An arginine on one helix of the target anchors this site, surrounded by tyrosine, phenylalanine and leucine side chains from the binder. The target is a mitochondrial import inner membrane translocase subunit from Neoheterodontei, or possibly one domain of it, and the binder is a nanobody.

Target sequence: MDFSSGSSGGFKNKDVESQLRAVQNEINMKLAMEKLQLATDKCFRKCVNKPGSSLDSYQQKCLANCTDRYFDAEELVSRSLLTRMQSEAGV

Starting nanobody: QVQLVESGGGVVQPGRSLRLSCAASGSVSRIYSMGWYRQAPGKQRELVASINIERGRINYADSVKGRFTISRDNSKNTMYLQMNSLKPEDTAVYYCYAFLADAEGGFIVTAELYWGQGTQVTVSS

Predicted structure:
Amino acid sequence: MDFSSGSSGGFKNKDVESQLRAVQNEINMKLAMEKLQLATDKCFRKCVNKPGSSLDSYQQKCLANCTDRYFDAEELVSRSLLTRMQSEAGV
Amino acid sequence: QVQLVESGGGVVQPGRSLRLSCAASGSVSRIYSMGWYRQAPGKQRELVASINIERGRINYADSVKGRFTISRDNSKNTMYLQMNSLKPEDTAVYYCYAFLADAEGGFIVTAELYWGQGTQVTVSS
């Protein structure tokens, strides 16, 4: 009977580990959303100078390029940091 | 866990071409980007070319732009570097890498980096 032990009240250490993972995931999600909000704000300010109900093709291309540069930069920084950390172990 | 196997290095004369291969195996569905670094004697490892699989973007170092072409065969999880018009300054050990990442809203949350063993490219007159 799998359901009688579904809550597994005797696993308090696993409950703590699960809660810590949930907190870590929430922090990671919040950080990602803050980065997204920053990139959105910066790219919108750069590419959209006038109020309007729609974006023209120039504005759409500007926004796409701007956001791609934020994503490219994040990957480059992440890879560069990992590269340096790994080379400190071997070089 | 990704394993990378490089091939295609060698000794060639200036102006000739080489094609490097990097075959990936293991957890290949998690690969976010792949690319090539090189390291010449007495110099730091430098990025040569990269391909972001998730977004389809390709980047090259200025020193190789127009001469080198990175590509990927999706069916074989193999990345290639076509190196044309080789110069003596291209002499280096070339390393492929695989950058594994999970992203939220396009931003990286987790990252792992794996390297191949390196393959020597020597361009000598």

Numbering runs sequentially along each chain and follows no antibody scheme. The target's arginine is R79, with acidic D68, D72, E74 and E75 to one side and L82, T83 and Q86 to the other. Another helical stretch of the target, N28 to A39, offers CDR3 a largely nonpolar surface. All structures and effects on binding described here come from calculation, not experiment.

## Variant 1: positions 33 and 108

With S to G at position 33 and I to T at position 108, predicted affinity falls sharply from the starting design, our current lead. In the lead, S33 of CDR1 hydrogen-bonds to target E75, while I108 of CDR3 rests against target E74 and E75. Glycine removes the hydroxyl and threonine offers less nonpolar surface. Either could matter, but the variant has no reliable placement from which to read new contacts.

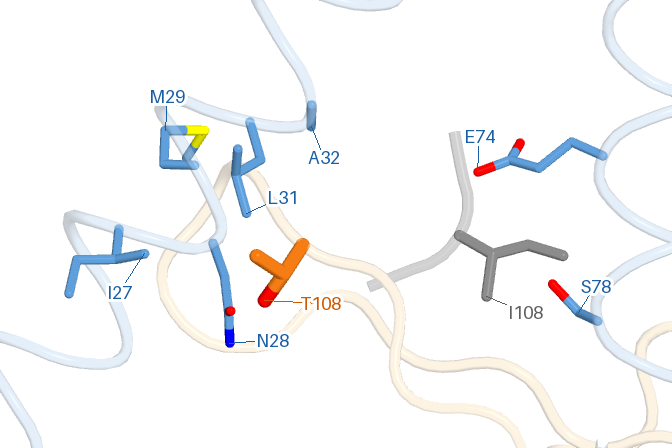
I to T at position 108, overlaid on the lead's pose, with the old side chain gray, the new one orange and target residues, including N28, E74 and S78, blue. The close-ups each come from a single predicted structure, whose polar contacts are dashed; only those that persist from model to model count as bonds in the text.

## Variant 2: positions 57 and 97

R to D at position 57, paired with Y to S at position 97, is predicted to be severely damaging. R57 in CDR2 forms salt bridges with target D68 and D72, which an aspartate would probably repel. Y97 in CDR3 lies against target R79 and hydrogen-bonds to it, across a gap serine is unlikely to span. No convincing complex emerges.

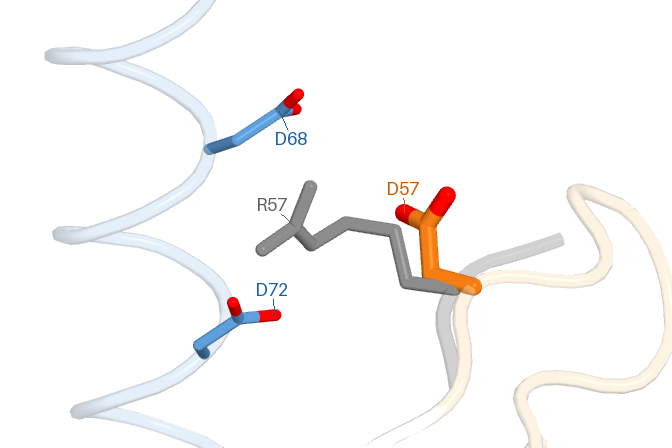
R to D at position 57, superimposed on the lead's pose beside target D68 and D72.

## Variant 3: positions 97 and 113

Swapping Y to H at position 97 and L to I at position 113 makes predicted affinity fall steeply. L113, late in CDR3, nestles among target R79, L82, T83 and Q86. Isoleucine branches closer to the backbone and may fit less well, while histidine may miss the tyrosine's hydrogen bond to target R79. The new arrangement is too uncertain to tell.

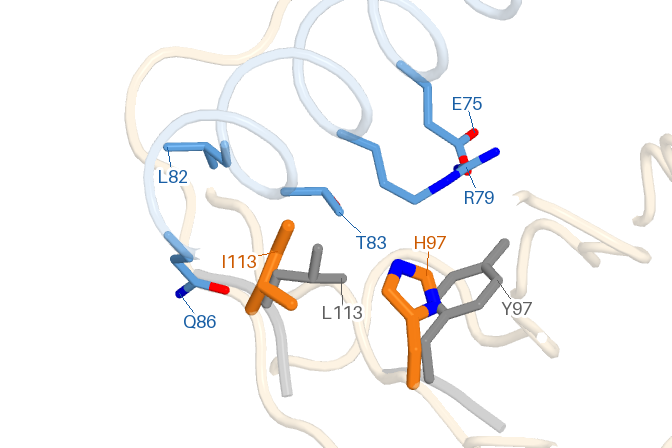
L to I at position 113 and Y to H at position 97, with target E75, R79, L82, T83 and Q86.

## Variant 4: positions 55 and 97

Here the swaps are R to T at position 55 and Y to F at position 97, and predicted affinity falls far below the lead's. R55 in CDR2 pairs with target D68 and D72 and leans on F71; threonine has neither its charge nor its reach. Phenylalanine keeps the ring at 97 but lacks a hydroxyl for target R79. Lost polar contacts may explain why no dependable binding mode appears.

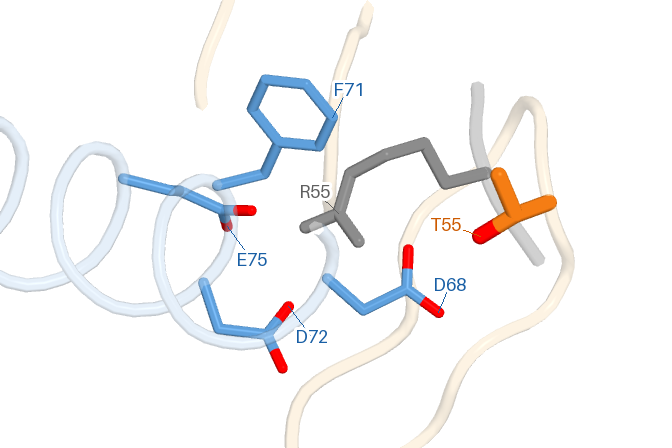
R to T at position 55, laid over the lead's pose near target D68, F71, D72 and E75.

## Variant 5: positions 57 and 106

Combining R to H at position 57 with G to M at position 106 is predicted to be highly damaging. Histidine, shorter and mostly neutral, is probably a poor partner for target D68 and D72. G106 in CDR3 only grazes target F71 and E74, but methionine could crowd them or alter the loop. The complex cannot be modelled with confidence.

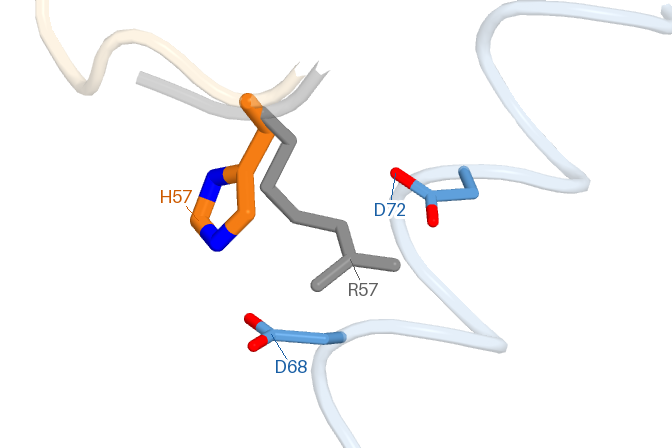
R to H at position 57, placed in the lead's pose with target D68 and D72.

## Variant 6: positions 55 and 113

After R to S at position 55 and L to I at position 113, predicted affinity falls heavily. Serine cannot reproduce the arginine's salt bridges to target D68 and D72, and isoleucine changes the shape presented to target L82 and T83. Both variants with this isoleucine lack a trustworthy placement, but each carries another swap, so its own cost is unknown.

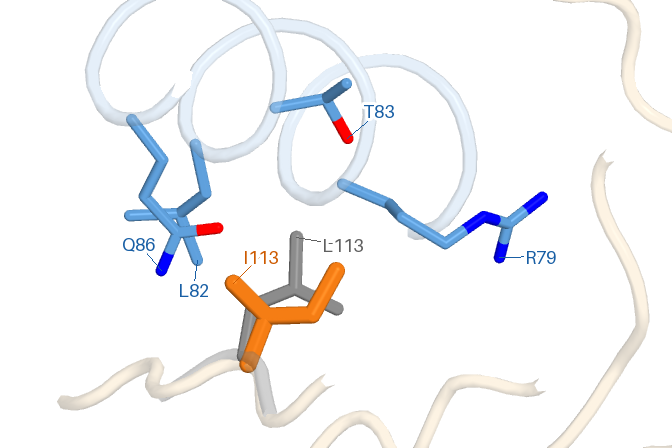
L to I at position 113, overlaid on the lead's pose among target R79, L82, T83 and Q86.

## Variant 7: positions 54 and 57

E to R at position 54 with R to K at position 57 is predicted to be tolerated, leaving the design about level with the lead. Lysine retains the salt bridges to target D68 and D72, though it packs only against D72, suggesting that a long, positive side chain is what counts. Position 54 in CDR2 makes no lasting contact before or after, and binder F107 picks up target Y70. Neither swap is carried forward.

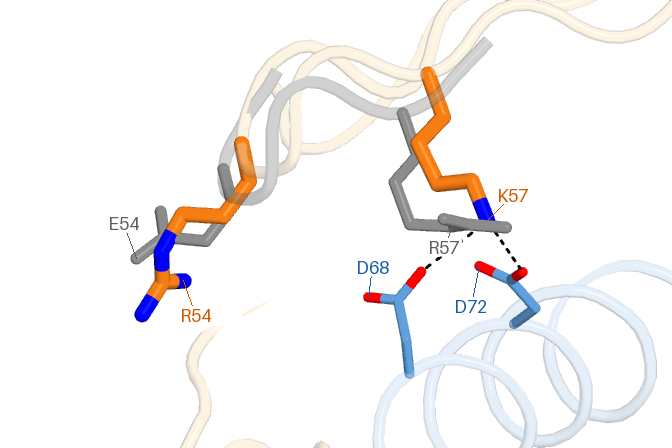
R to K at position 57 and E to R at position 54, with target D68 and D72.

## Variant 8: positions 52 and 109

This variant carries N to T at position 52 and V to Y at position 109, and its predicted affinity falls a long way. In the lead, N52 of CDR2 hydrogen-bonds to target E75, and V109 of CDR3 touches target N28. Threonine may be too short or tyrosine too bulky, but there is no credible complex to settle it.

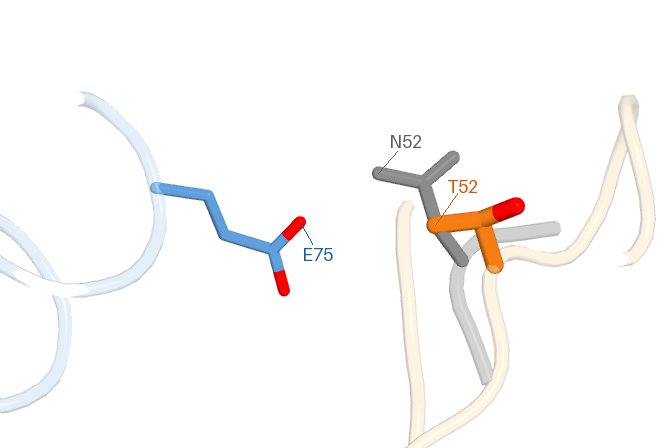
N to T at position 52, superimposed on the lead's pose next to target E75.

## Variant 9: positions 56 and 104

Together, G to P at position 56 and E to F at position 104 are predicted to be very damaging. Binder G56 has no persistent target contact, though proline could distort CDR2. E104 in CDR3 lies against target M29, ordinarily a reasonable neighbour for a ring. The old contacts do not explain the result, and new ones cannot be assigned.

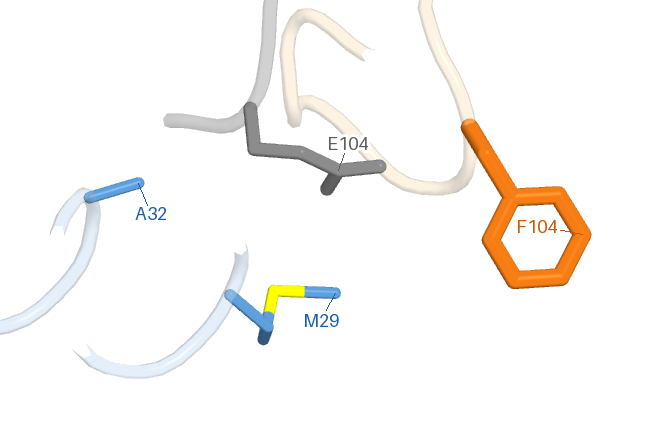
E to F at position 104, set in the lead's pose near target M29 and A32.

## Variant 10: positions 108 and 113

With I to H at position 108 and L to F at position 113, predicted affinity falls drastically. Binder I108 hydrogen-bonds to target E74 through its backbone, so histidine need not break that bond directly, but altered packing could shift the loop. Phenylalanine may be too large for the leucine's place between target R79 and Q86. The nanobody's position is left unresolved.

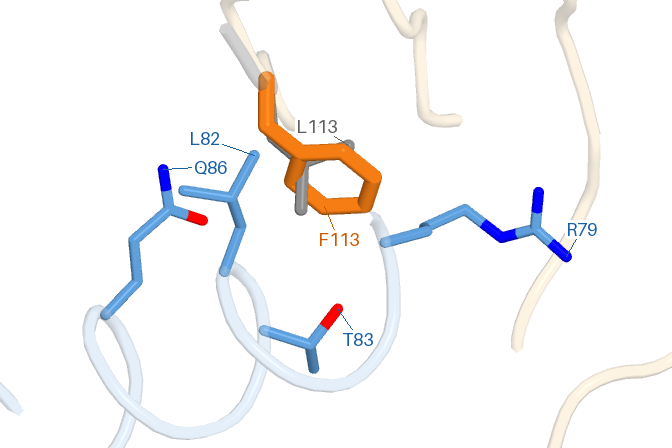
L to F at position 113, laid over the lead's pose with target R79, L82, T83 and Q86.

## Variant 11: positions 52 and 113

N to Y at position 52 plus L to D at position 113 is predicted to be strongly damaging. A large ring replaces the compact amide that bonds to target E75, and a charge replaces the leucine beside target L82. Crowding and the cost of burying a carboxylate, even near target R79, are plausible causes, though no reliable structure confirms them.

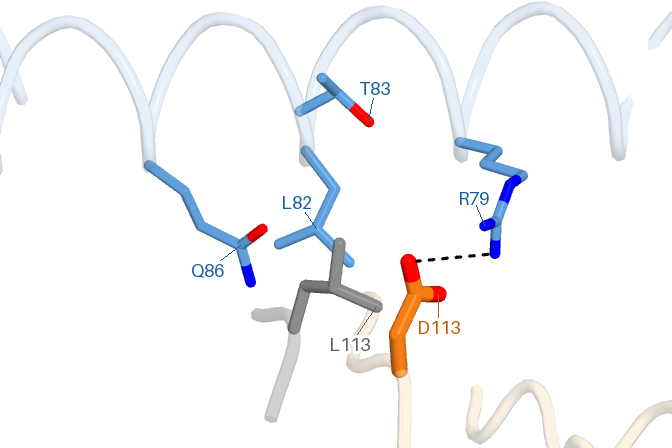
L to D at position 113, with target R79, L82, T83 and Q86.

## Variant 12: positions 105 and 112

With G to F at position 105 and E to D at position 112, predicted affinity rises. G105 in CDR3 only skims target L36 and F71, whereas the new ring settles against target M29 and M33, whose flexible, nonpolar side chains suit an aromatic partner. Binder position 112 just brushes target L82 either way. The ring offers a plausible explanation, but neither swap is tested alone.

Elsewhere, binder E104 gains contact with target A32, binder F107 with target Y70, and the backbone of binder I108 bonds to target K35. In exchange, the binder loses Y37's packing against target R79, N52's hydrogen bond to target E75 and R55's salt bridge to target D72. This variant becomes the current lead.

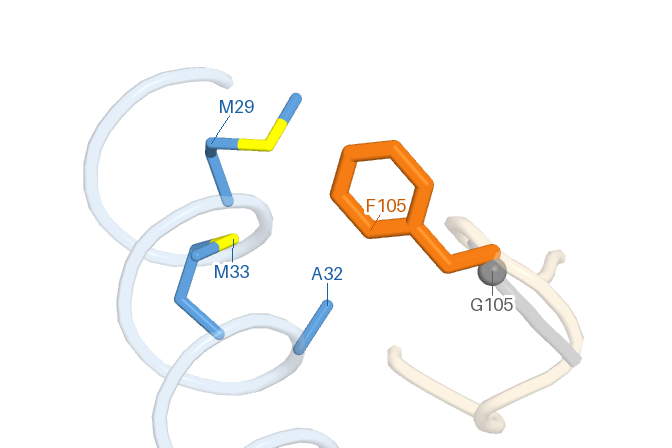
G to F at position 105, with target M29, A32 and M33.

## Variant 13: positions 54 and 103

Adding E to Y at position 54 and A to V at position 103 is predicted to be advantageous. Neither position holds a steady target contact before or after. Binder R55 even loses its salt bridge to target D68, and binder E104 its contact with target A32. The contacts do not explain the gain, which might reflect the shapes of CDR2 and CDR3. Both swaps join the current lead.

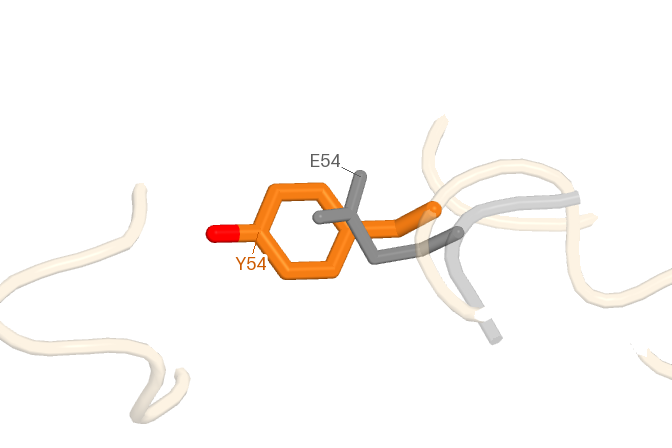
E to Y at position 54, with no target residue near enough to draw.

## Variant 14: positions 33 and 111

On swapping S to D at position 33 and A to G at position 111, predicted affinity falls sharply. Binder S33 touches and hydrogen-bonds to target E75, so aspartate would set acid against acid. Binder A111 hardly meets target L82, but glycine could loosen CDR3. The variant finds no well-defined placement.

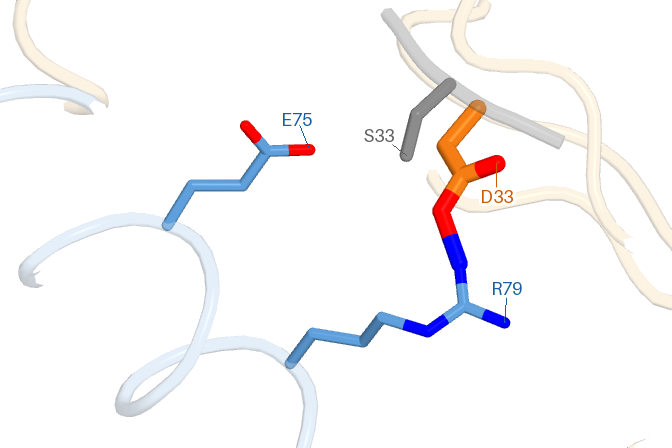
S to D at position 33, with target E75 and R79.

## Variant 15: positions 106 and 113

G to L at position 106 alongside L to F at position 113 is predicted to be severely damaging. As in variant 5, a sizeable side chain replaces the glycine near target F71 and E74. As in variant 10, a ring replaces the leucine against target L82 and T83. Either may crowd the interface, although the modelled complex is too doubtful to say.

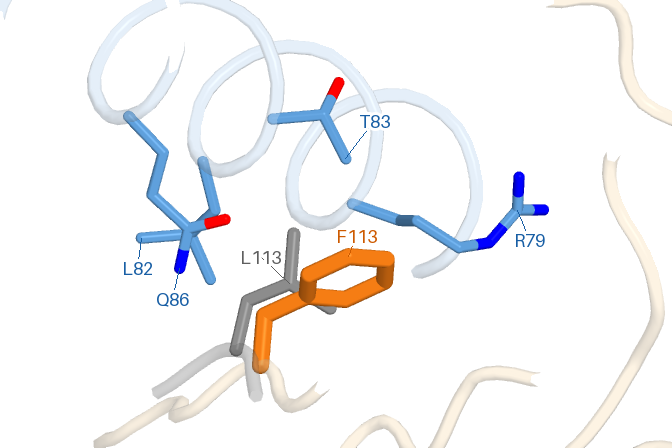
L to F at position 113, beside target R79, L82, T83 and Q86.

## Variant 16: positions 33 and 108

For S to Q at position 33 with I to D at position 108, predicted affinity falls steeply. Glutamine can donate hydrogen bonds but may be too long for the serine's place at target E75. Binder I108 bonds through its backbone to target K35 and E74 and lies against E74 and E75, where aspartate would trade packing for likely repulsion. No dependable complex results.

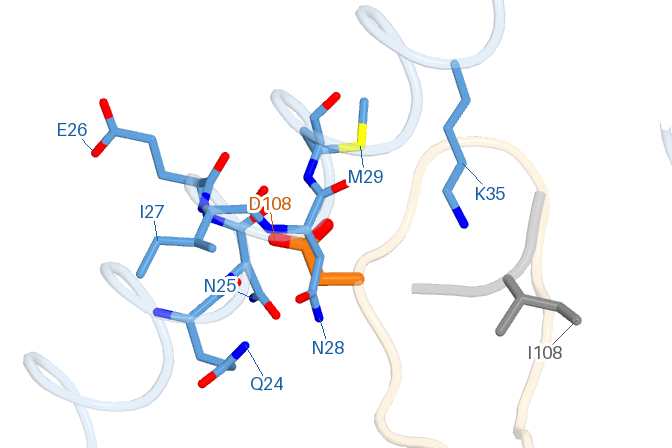
I to D at position 108, overlaid on the lead's pose near target residues including N28, M29 and K35.

## The resulting design

The best design is variant 13, which carries E to Y at position 54, A to V at position 103, G to F at position 105 and E to D at position 112. Its predicted affinity is far above the starting nanobody's, and its interface is modelled with moderate confidence.

Final nanobody: QVQLVESGGGVVQPGRSLRLSCAASGSVSRIYSMGWYRQAPGKQRELVASINIYRGRINYADSVKGRFTISRDNSKNTMYLQMNSLKPEDTAVYYCYAFLADVEFGFIVTADLYWGQGTQVTVSS

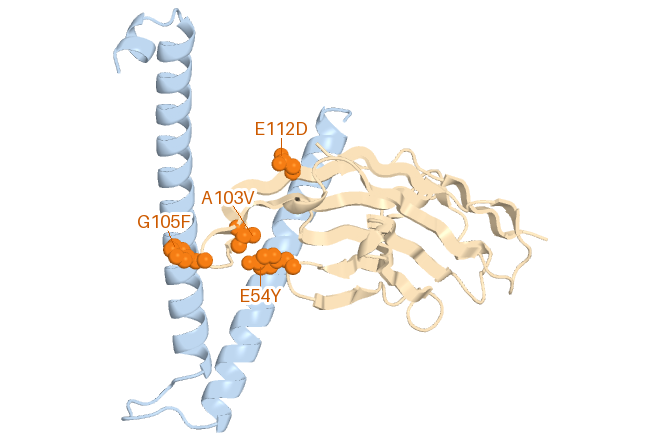
The whole final complex, with the target pale blue, the binder pale orange and side chains that differ from the start as orange spheres.

## What this target wants

The predictions favor a CDR3 that spreads nonpolar side chains over both helical stretches. Binder F105 covers target M29 and M33, binder F107 lies among target A32, L36 and F71, and binder I108 and V109 pack alongside. Around target R79, the favored binder keeps Y37 and Y97 for hydrogen bonds and F99 and L113 for packing, with framework W115 reaching target T83 and Q86.

At the acidic patch, the predictions favor a small hydrogen-bond donor at binder position 33, facing target E75, and arginine or lysine at 57, facing target D72. Binder R55 ends up packing against target F71, so its salt bridges appear dispensable. Binder Y54, V103 and D112 accompany predicted gains without a clear contact role.

Because swaps always come in pairs, the cautions are inferences. The predictions argue against acids at binder positions 33, 57 and 108, against bulk at 106, against short side chains at 55, and against replacing Y97, I108 or L113, even where the substitute looks conservative.